# Shaping a nanobody against a DUF2283 protein

The target, a DUF2283 domain-containing protein from a Verrucomicrobiota bacterium: MKITYDPEVDAAYIYLTEQRGEVTTVKANENVFLDYGAADELVGIEILDASQVLGFDRAHPRITIDKALAVCAA

The starting nanobody: QVQLVEYGGGSVQAGGYLRLSCVASGSVSEIFSTGWYRQAPGKERELVASILRTGRTVYADSVKGRFTISRDNAKNTVYLQMNSLKPEDTAVYYCAAKLLDNFDIDYWGQGTQVTVSS

Predicted structure:
Amino acid sequence: MKITYDPEVDAAYIYLTEQRGEVTTVKANENVFLDYGAADELVGIEILDASQVLGFDRAHPRITIDKALAVCAA
Amino acid sequence: QVQLVEYGGGSVQAGGYLRLSCVASGSVSEIFSTGWYRQAPGKERELVASILRTGRTVYADSVKGRFTISRDNAKNTVYLQMNSLKPEDTAVYYCAAKLLDNFDIDYWGQGTQVTVSS
């Protein structure tokens, strides 16, 4: 998972996969847009007004992953 | 790859108006944002206005209410309408784009001179 943030426009993008084919974008609300891949999997999330929506300081963006999920290969 | 070409720069009297155009070409699969930047002599380049793929716009405080950014997707063109121009708006104006596929790389046009005389 990769998270990018552009402080000049206060928008973030969350990449759920590194490689993406064509995507279909769905507006979830005024600040959240969802990108779906060809198999209807979520591949990305765009967040507008990201500092307000995600609750961080625009001048000092920080993310904490508390109790990181363990990925279990079956 | 994206190529950006600016049009519409020139000289105008204070209080006048200009409209800049930024025409994008090349393999433009997913533009995250297209923006206008300016650099006056001896100054750092600064953001003037940006329009995101979602339609959200962002303006520098110094141009709010005077400048308007818009996009025509059929022409792959982003416009900057500059009204009520002031001598301090004199600068080279650059179009820049950021792509989702490579967020760390910005693509830039060559720039167009805007001169506002008092």

The site spans target strands carrying Thr4, Asp6, Tyr13, Tyr15, Thr25, Phe33, Asp35, Glu46 and Leu48, and loops carrying Glu8, Val9, Arg20 and Asp49. Numbering runs sequentially along each chain, without an antibody scheme.

All structures and outcomes here come from computational predictions judged at the interface, not from measurement. Each trial makes one substitution in the working design, the best nanobody so far, and is compared with it.

## 1. Glycine in place of Leu52

The binder's Leu52, in CDR2, packs against target Val9. What happens when its side chain goes?

Result: The variant is predicted to bind far worse, and its pose is uncertain. Glycine probably leaves a hydrophobic gap and loosens the loop. Leucine stays.

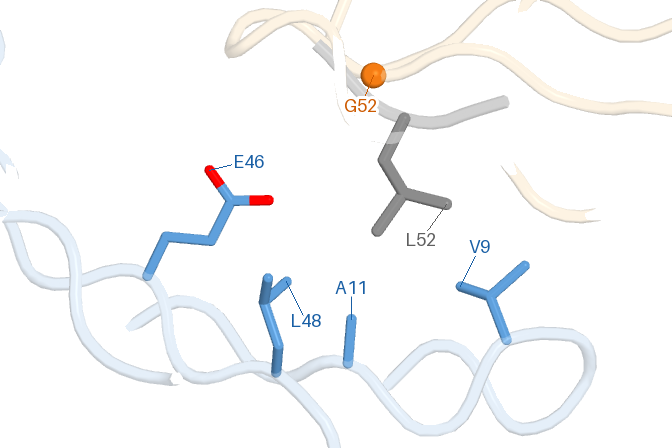
Glycine (new, orange) in place of Leu52 (old, gray), with target Val9, Ala11, Glu46 and Leu48 in blue. Each close-up shows one of several predicted models, with close polar atoms joined by dashes; the description keeps to bonds found in a majority of the models.

## 2. Threonine in place of Arg56

Arg56, in CDR2, forms a salt bridge with target Asp49, lies against target Leu48 and hydrogen-bonds to the backbone of target Glu30. How does a short, neutral residue compare?

Result: Predicted binding is worse, with no dependable pose. Threonine presumably lacks the reach and charge for these contacts, so arginine remains.

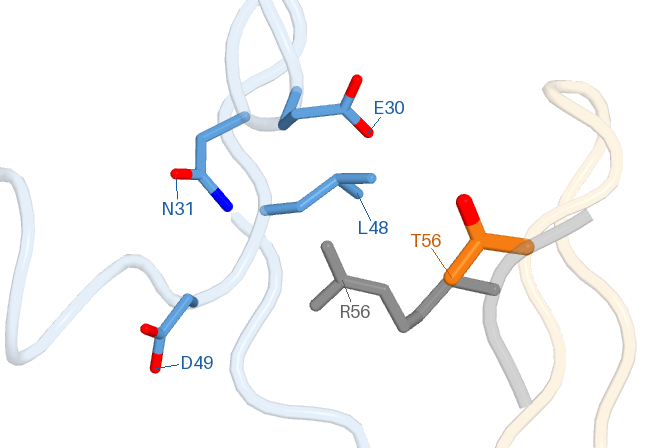
Threonine in place of Arg56, near target Glu30, Leu48 and Asp49.

## 3. Isoleucine in place of Thr54

Thr54, in CDR2, rests on target Phe33. What does a slightly larger, nonpolar side chain do?

Result: It is predicted to bind about equally well. Isoleucine touches target Glu46 and Leu48 as well as Phe33, yet the extra contact brings no clear gain. The working design keeps threonine.

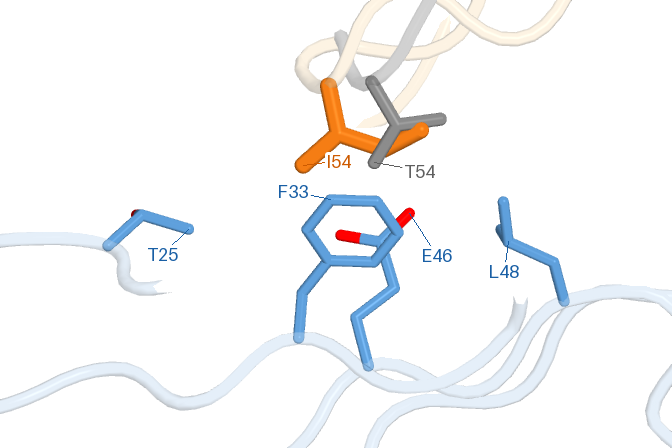
Isoleucine in place of Thr54, near target Phe33, Glu46 and Leu48.

## 4. Proline in place of Phe103

In CDR3, Phe103 packs against target Thr4 and Asp6. How does one ring serve for another?

Result: This variant is expected to bind worse, and cannot be placed reliably. Proline restricts the backbone and may bend CDR3 unfavorably. It is dropped.

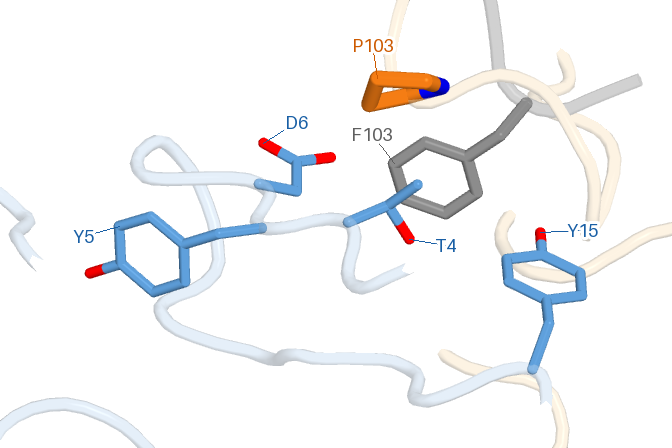
Proline in place of Phe103, overlaid on the earlier design's pose, near target Thr4, Tyr5 and Asp6.

## 5. Glycine in place of Thr54

Thr54 still contacts target Phe33. How much does its small side chain matter?

Result: Without it, the nanobody is predicted to bind far worse, in a doubtful pose. Threonine and isoleucine both branch near the backbone, which may steady the loop while covering Phe33. Threonine stays.

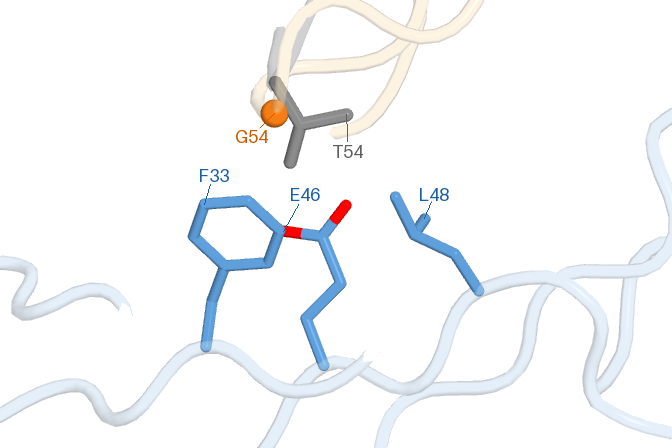
Glycine in place of Thr54, near target Phe33, Glu46 and Leu48.

## 6. Phenylalanine in place of Leu100

Leu100, in CDR3, packs on target Tyr13 and makes a backbone hydrogen bond with target Tyr15. What does an aromatic ring change?

Result: The variant is predicted to bind better and becomes the working design. Phe100 keeps both contacts and adds target Arg20. A flat ring probably suits the tyrosine and arginine, even though the binder's Arg53 now lies near the like-charged Arg20.

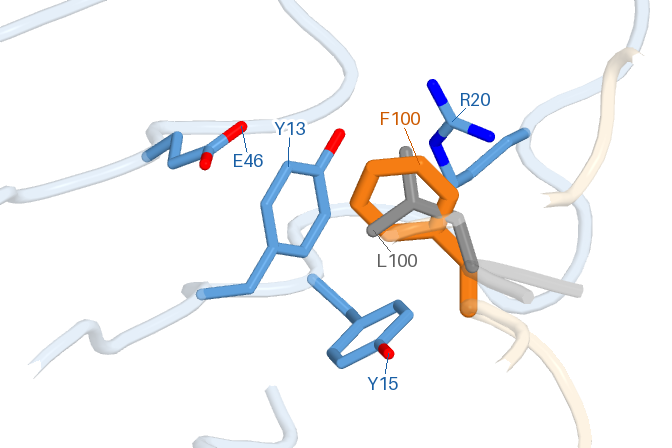
Phenylalanine in place of Leu100, near target Tyr13, Tyr15 and Arg20.

## 7. Proline in place of Phe100

Phe100 lies against target Tyr13 and Arg20, its backbone bonded to target Tyr15. How does proline fare here?

Result: Far worse binding is predicted, and no convincing pose emerges. Proline offers less surface and has no backbone NH, so both packing and hydrogen bonding may suffer. Phenylalanine stays.

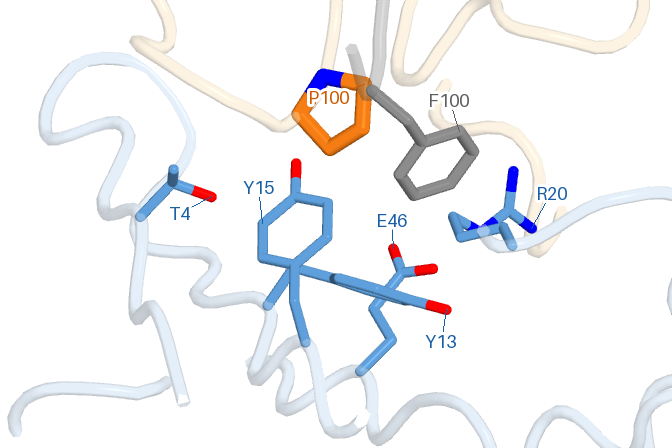
Proline in place of Phe100, overlaid on the earlier design's pose, near target Tyr13, Tyr15 and Arg20.

## 8. Tyrosine in place of Thr54

Thr54 meets the ring of target Phe33. What if the binder presents a ring of its own?

Result: It is predicted to bind far worse, with no trustworthy placement. Since isoleucine is tolerated and glycine is not, the space seems to suit a compact, branched residue. Threonine is retained.

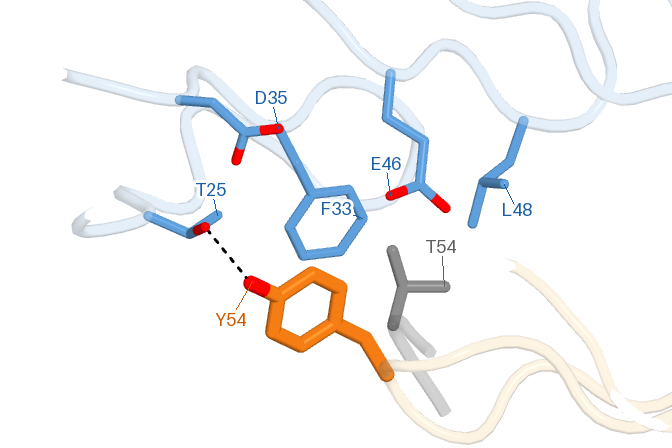
Tyrosine in place of Thr54, near target Phe33, Asp35 and Glu46.

## 9. Tyrosine in place of Leu52

Leu52 sits against target Val9. What follows from enlarging it?

Result: Modelled binding is far worse and the pose is unresolved. With glycine also faring badly, this spot probably calls for a medium-sized hydrophobic group. Leucine remains.

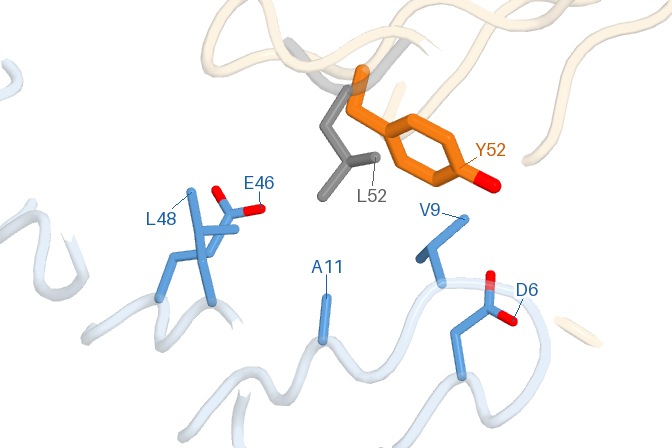
Tyrosine in place of Leu52, near target Val9, Ala11 and Leu48.

## 10. Glycine in place of Asp101

Asp101, in CDR3, only grazes target Tyr15. What does trading its charge for flexibility do?

Result: Predicted binding is essentially unchanged. Gly101 makes backbone hydrogen bonds with target Lys2 and Tyr15, while the binder's Phe100 loses its bond to Tyr15. The gains and losses may cancel, and aspartate stays.

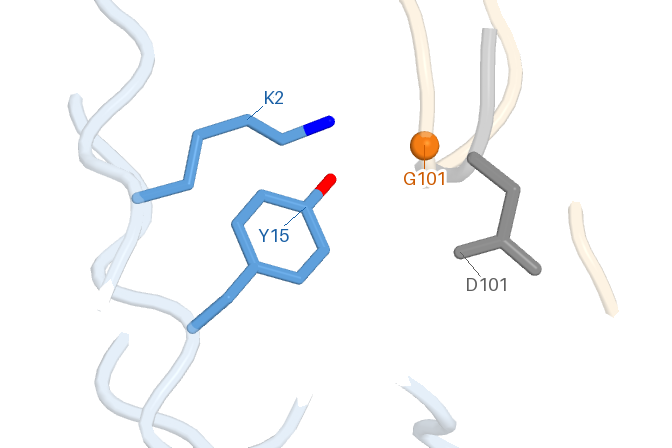
Glycine in place of Asp101, near target Lys2 and Tyr15.

## 11. Valine in place of Arg53

Arg53, in CDR2, forms salt bridges with target Asp35 and Glu46 and hydrogen-bonds to target Thr25, but sits near the positive target Arg20. How does removing its charge balance out?

Result: The variant is predicted to bind far worse, and its position on the target is unclear. The salt bridges likely outweigh any repulsion, so arginine is kept.

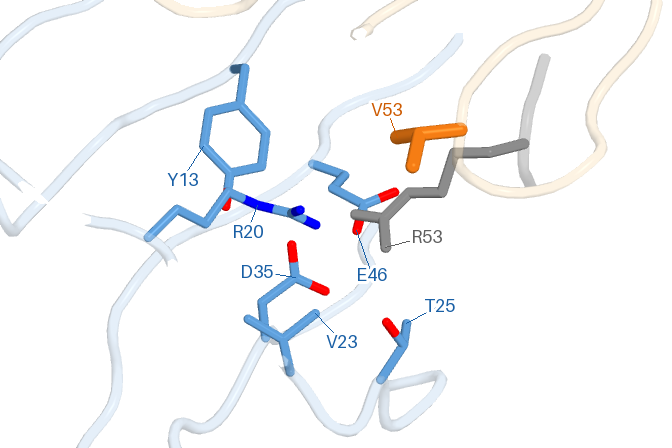
Valine in place of Arg53, near target Arg20, Thr25, Asp35 and Glu46.

## 12. Tyrosine in place of Arg53

Arg53 pairs with target Asp35 and Glu46 and bonds to target Thr25. What about a large, neutral hydrogen-bond donor?

Result: This too is predicted to bind far worse. Tyr53 packs on target Tyr13, Asp35 and Glu46 and hydrogen-bonds to Asp35, while the binder's Phe32 trades target Ala11 for Tyr13. Filling the space apparently cannot replace positive charge between two acids. Arginine stays.

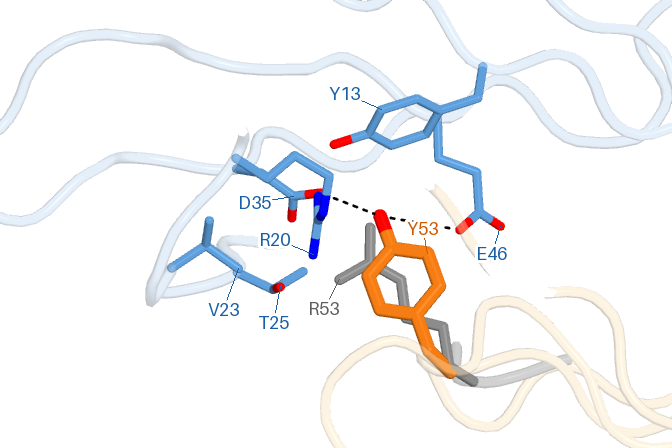
Tyrosine in place of Arg53, near target Tyr13, Asp35 and Glu46.

## 13. Isoleucine in place of Phe100

Phe100 packs on target Tyr13 and Arg20 and bonds to target Tyr15. How does a branched aliphatic residue compare?

Result: Binding is predicted to be worse. Ile100 touches Tyr13 and Tyr15 and keeps the backbone bond, but misses Arg20. The binder's Arg53 is no longer near that like charge, yet the ring's fit seems to count for more. Phenylalanine remains.

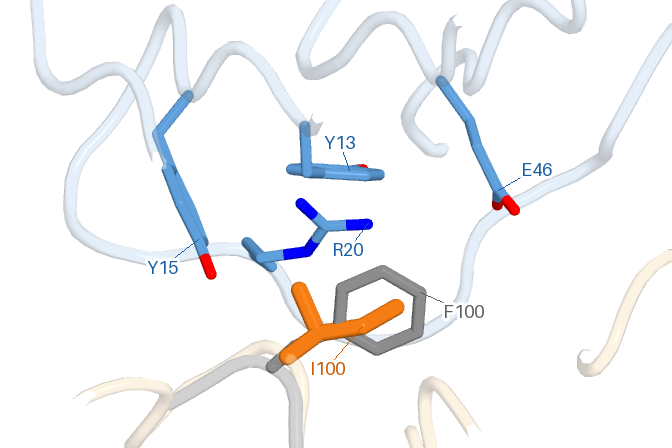
Isoleucine in place of Phe100, near target Tyr13, Tyr15 and Arg20.

## 14. Methionine in place of Phe103

Phe103 now lies against target Thr4, Tyr5 and Asp6. What does a slimmer, flexible side chain do?

Result: It is predicted to bind better and is carried forward. Met103 merely brushes target Thr4, Tyr13 and Tyr15, and the binder's Phe32 loses target Ala11. These contacts do not explain the gain; perhaps methionine lets CDR3 settle more easily than either ring does.

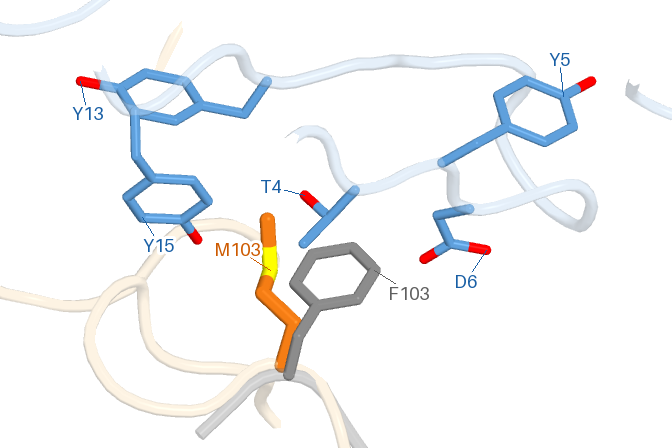
Methionine in place of Phe103, near target Thr4, Asp6, Tyr13 and Tyr15.

## 15. Arginine in place of Ser33

The binder's Ser33, in CDR1, has no lasting contact with the target. What happens with a long, positive side chain?

Result: Better binding is predicted, and Arg33 joins the working design. It forms salt bridges with target Asp6 and Glu8 and packs on target Val9. The binder's Phe32 also reaches Asp6, and its Arg56 gains a hydrogen bond to target Asn31. Pairing with the two acids is the likeliest benefit.

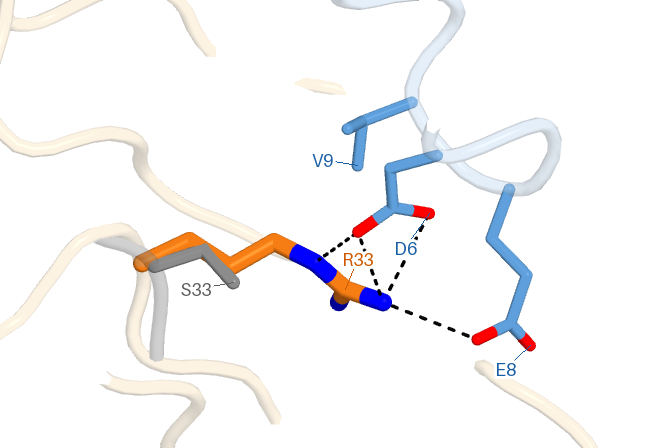
Arginine in place of Ser33, near target Asp6, Glu8 and Val9.

## 16. Isoleucine in place of Phe100, alongside Arg33 and Met103

Phe100 still contacts target Tyr13, Tyr15 and Arg20. How does isoleucine fare in this changed setting?

Result: Again it is predicted to bind worse, although Ile100 now keeps all three partners. Among other shifts, the binder's Glu30 loses its salt bridge with Arg20, and its Phe32 trades target Asp6 for Ala11. Touching the same residues apparently does not ensure the same fit. Phenylalanine stays.

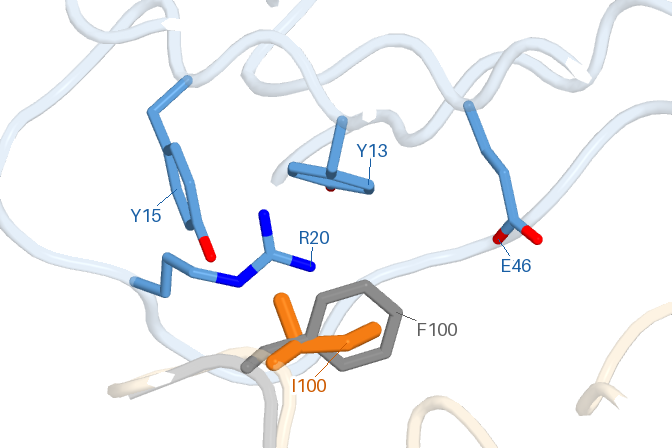
Isoleucine in place of Phe100, beside target Tyr13, Tyr15 and Arg20.

## 17. Proline in place of Val58

Val58, in CDR2, packs on target Val9. What does a similarly sized but more rigid residue do?

Result: The variant is expected to bind worse. Pro58 still touches Val9, while the binder's Lys98 takes over from its Phe32 against target Asp6. The contacts give no clear cause, though proline may strain the backbone. Valine is kept.

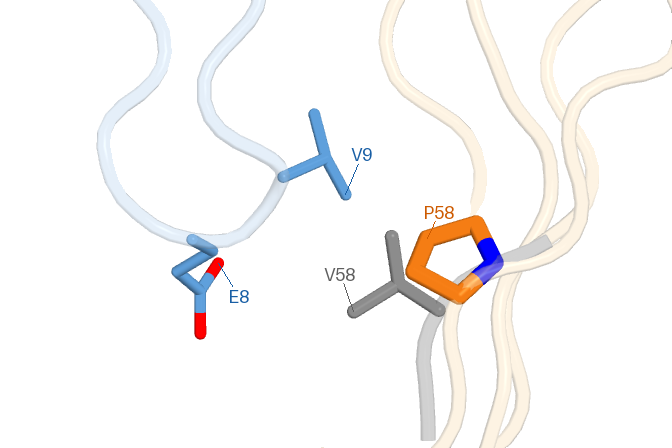
Proline in place of Val58, near target Glu8 and Val9.

## 18. Serine in place of Phe100

Phe100 combines packing on target Tyr13 and Arg20 with a backbone bond to target Tyr15. What does a small, polar residue make of this spot?

Result: It is predicted to bind far worse. Ser100 keeps only the backbone bond, the binder's Glu30 loses Arg20, and its Phe32 shifts to Tyr13. New salt bridges, from binder Arg33 to target Glu46 and binder Lys98 to target Asp6, apparently cannot offset the lost packing. Phenylalanine remains.

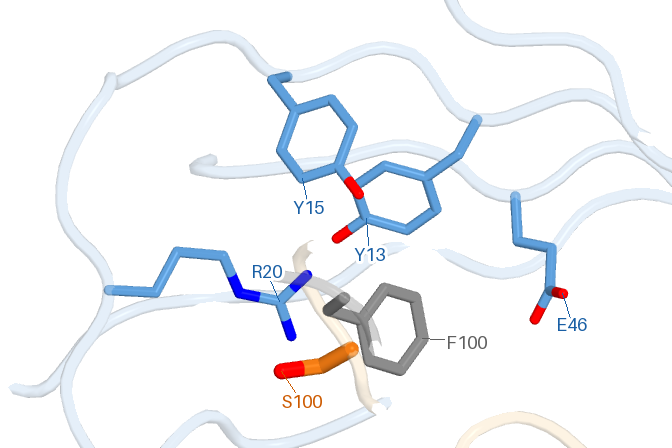
Serine in place of Phe100, near target Tyr13, Tyr15 and Arg20.

## What this target wants

The best design overall, from trial 15, carries Arg33, Phe100 and Met103: QVQLVEYGGGSVQAGGYLRLSCVASGSVSEIFRTGWYRQAPGKERELVASILRTGRTVYADSVKGRFTISRDNAKNTVYLQMNSLKPEDTAVYYCAAKLFDNMDIDYWGQGTQVTVSS

It is predicted to bind far better than the starting nanobody, with a confidently modelled interface.

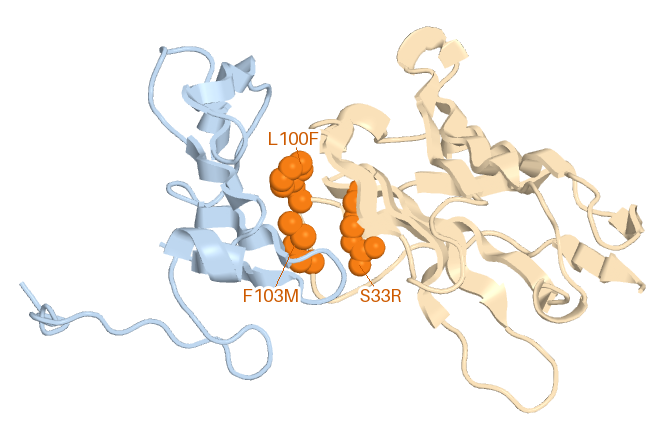
The whole final complex, with the target pale blue, the binder pale orange and the side chains that differ from the start as orange spheres.

The predictions favor arginines facing the target's acids: binder Arg33 at Asp6 and Glu8, Arg53 at Asp35 and Glu46, and Arg56 at Asp49. They favor an aromatic ring at binder position 100, against target Tyr13 and Arg20, and flexible methionine at 103, near target Thr4.

Elsewhere, size appears decisive: leucine at 52 and valine at 58 against target Val9, and threonine or isoleucine at 54 against target Phe33. The binder's Glu30, Phe32 and Tyr37 also make contacts, but their alternatives are untested.

The predictions argue against neutral replacements for Arg53 or Arg56, glycine or tyrosine at 52 or 54, smaller residues at 100, and proline at 58, 100 or 103. Extra contacts alone do not guarantee better predicted binding; charge and shape seem to matter more.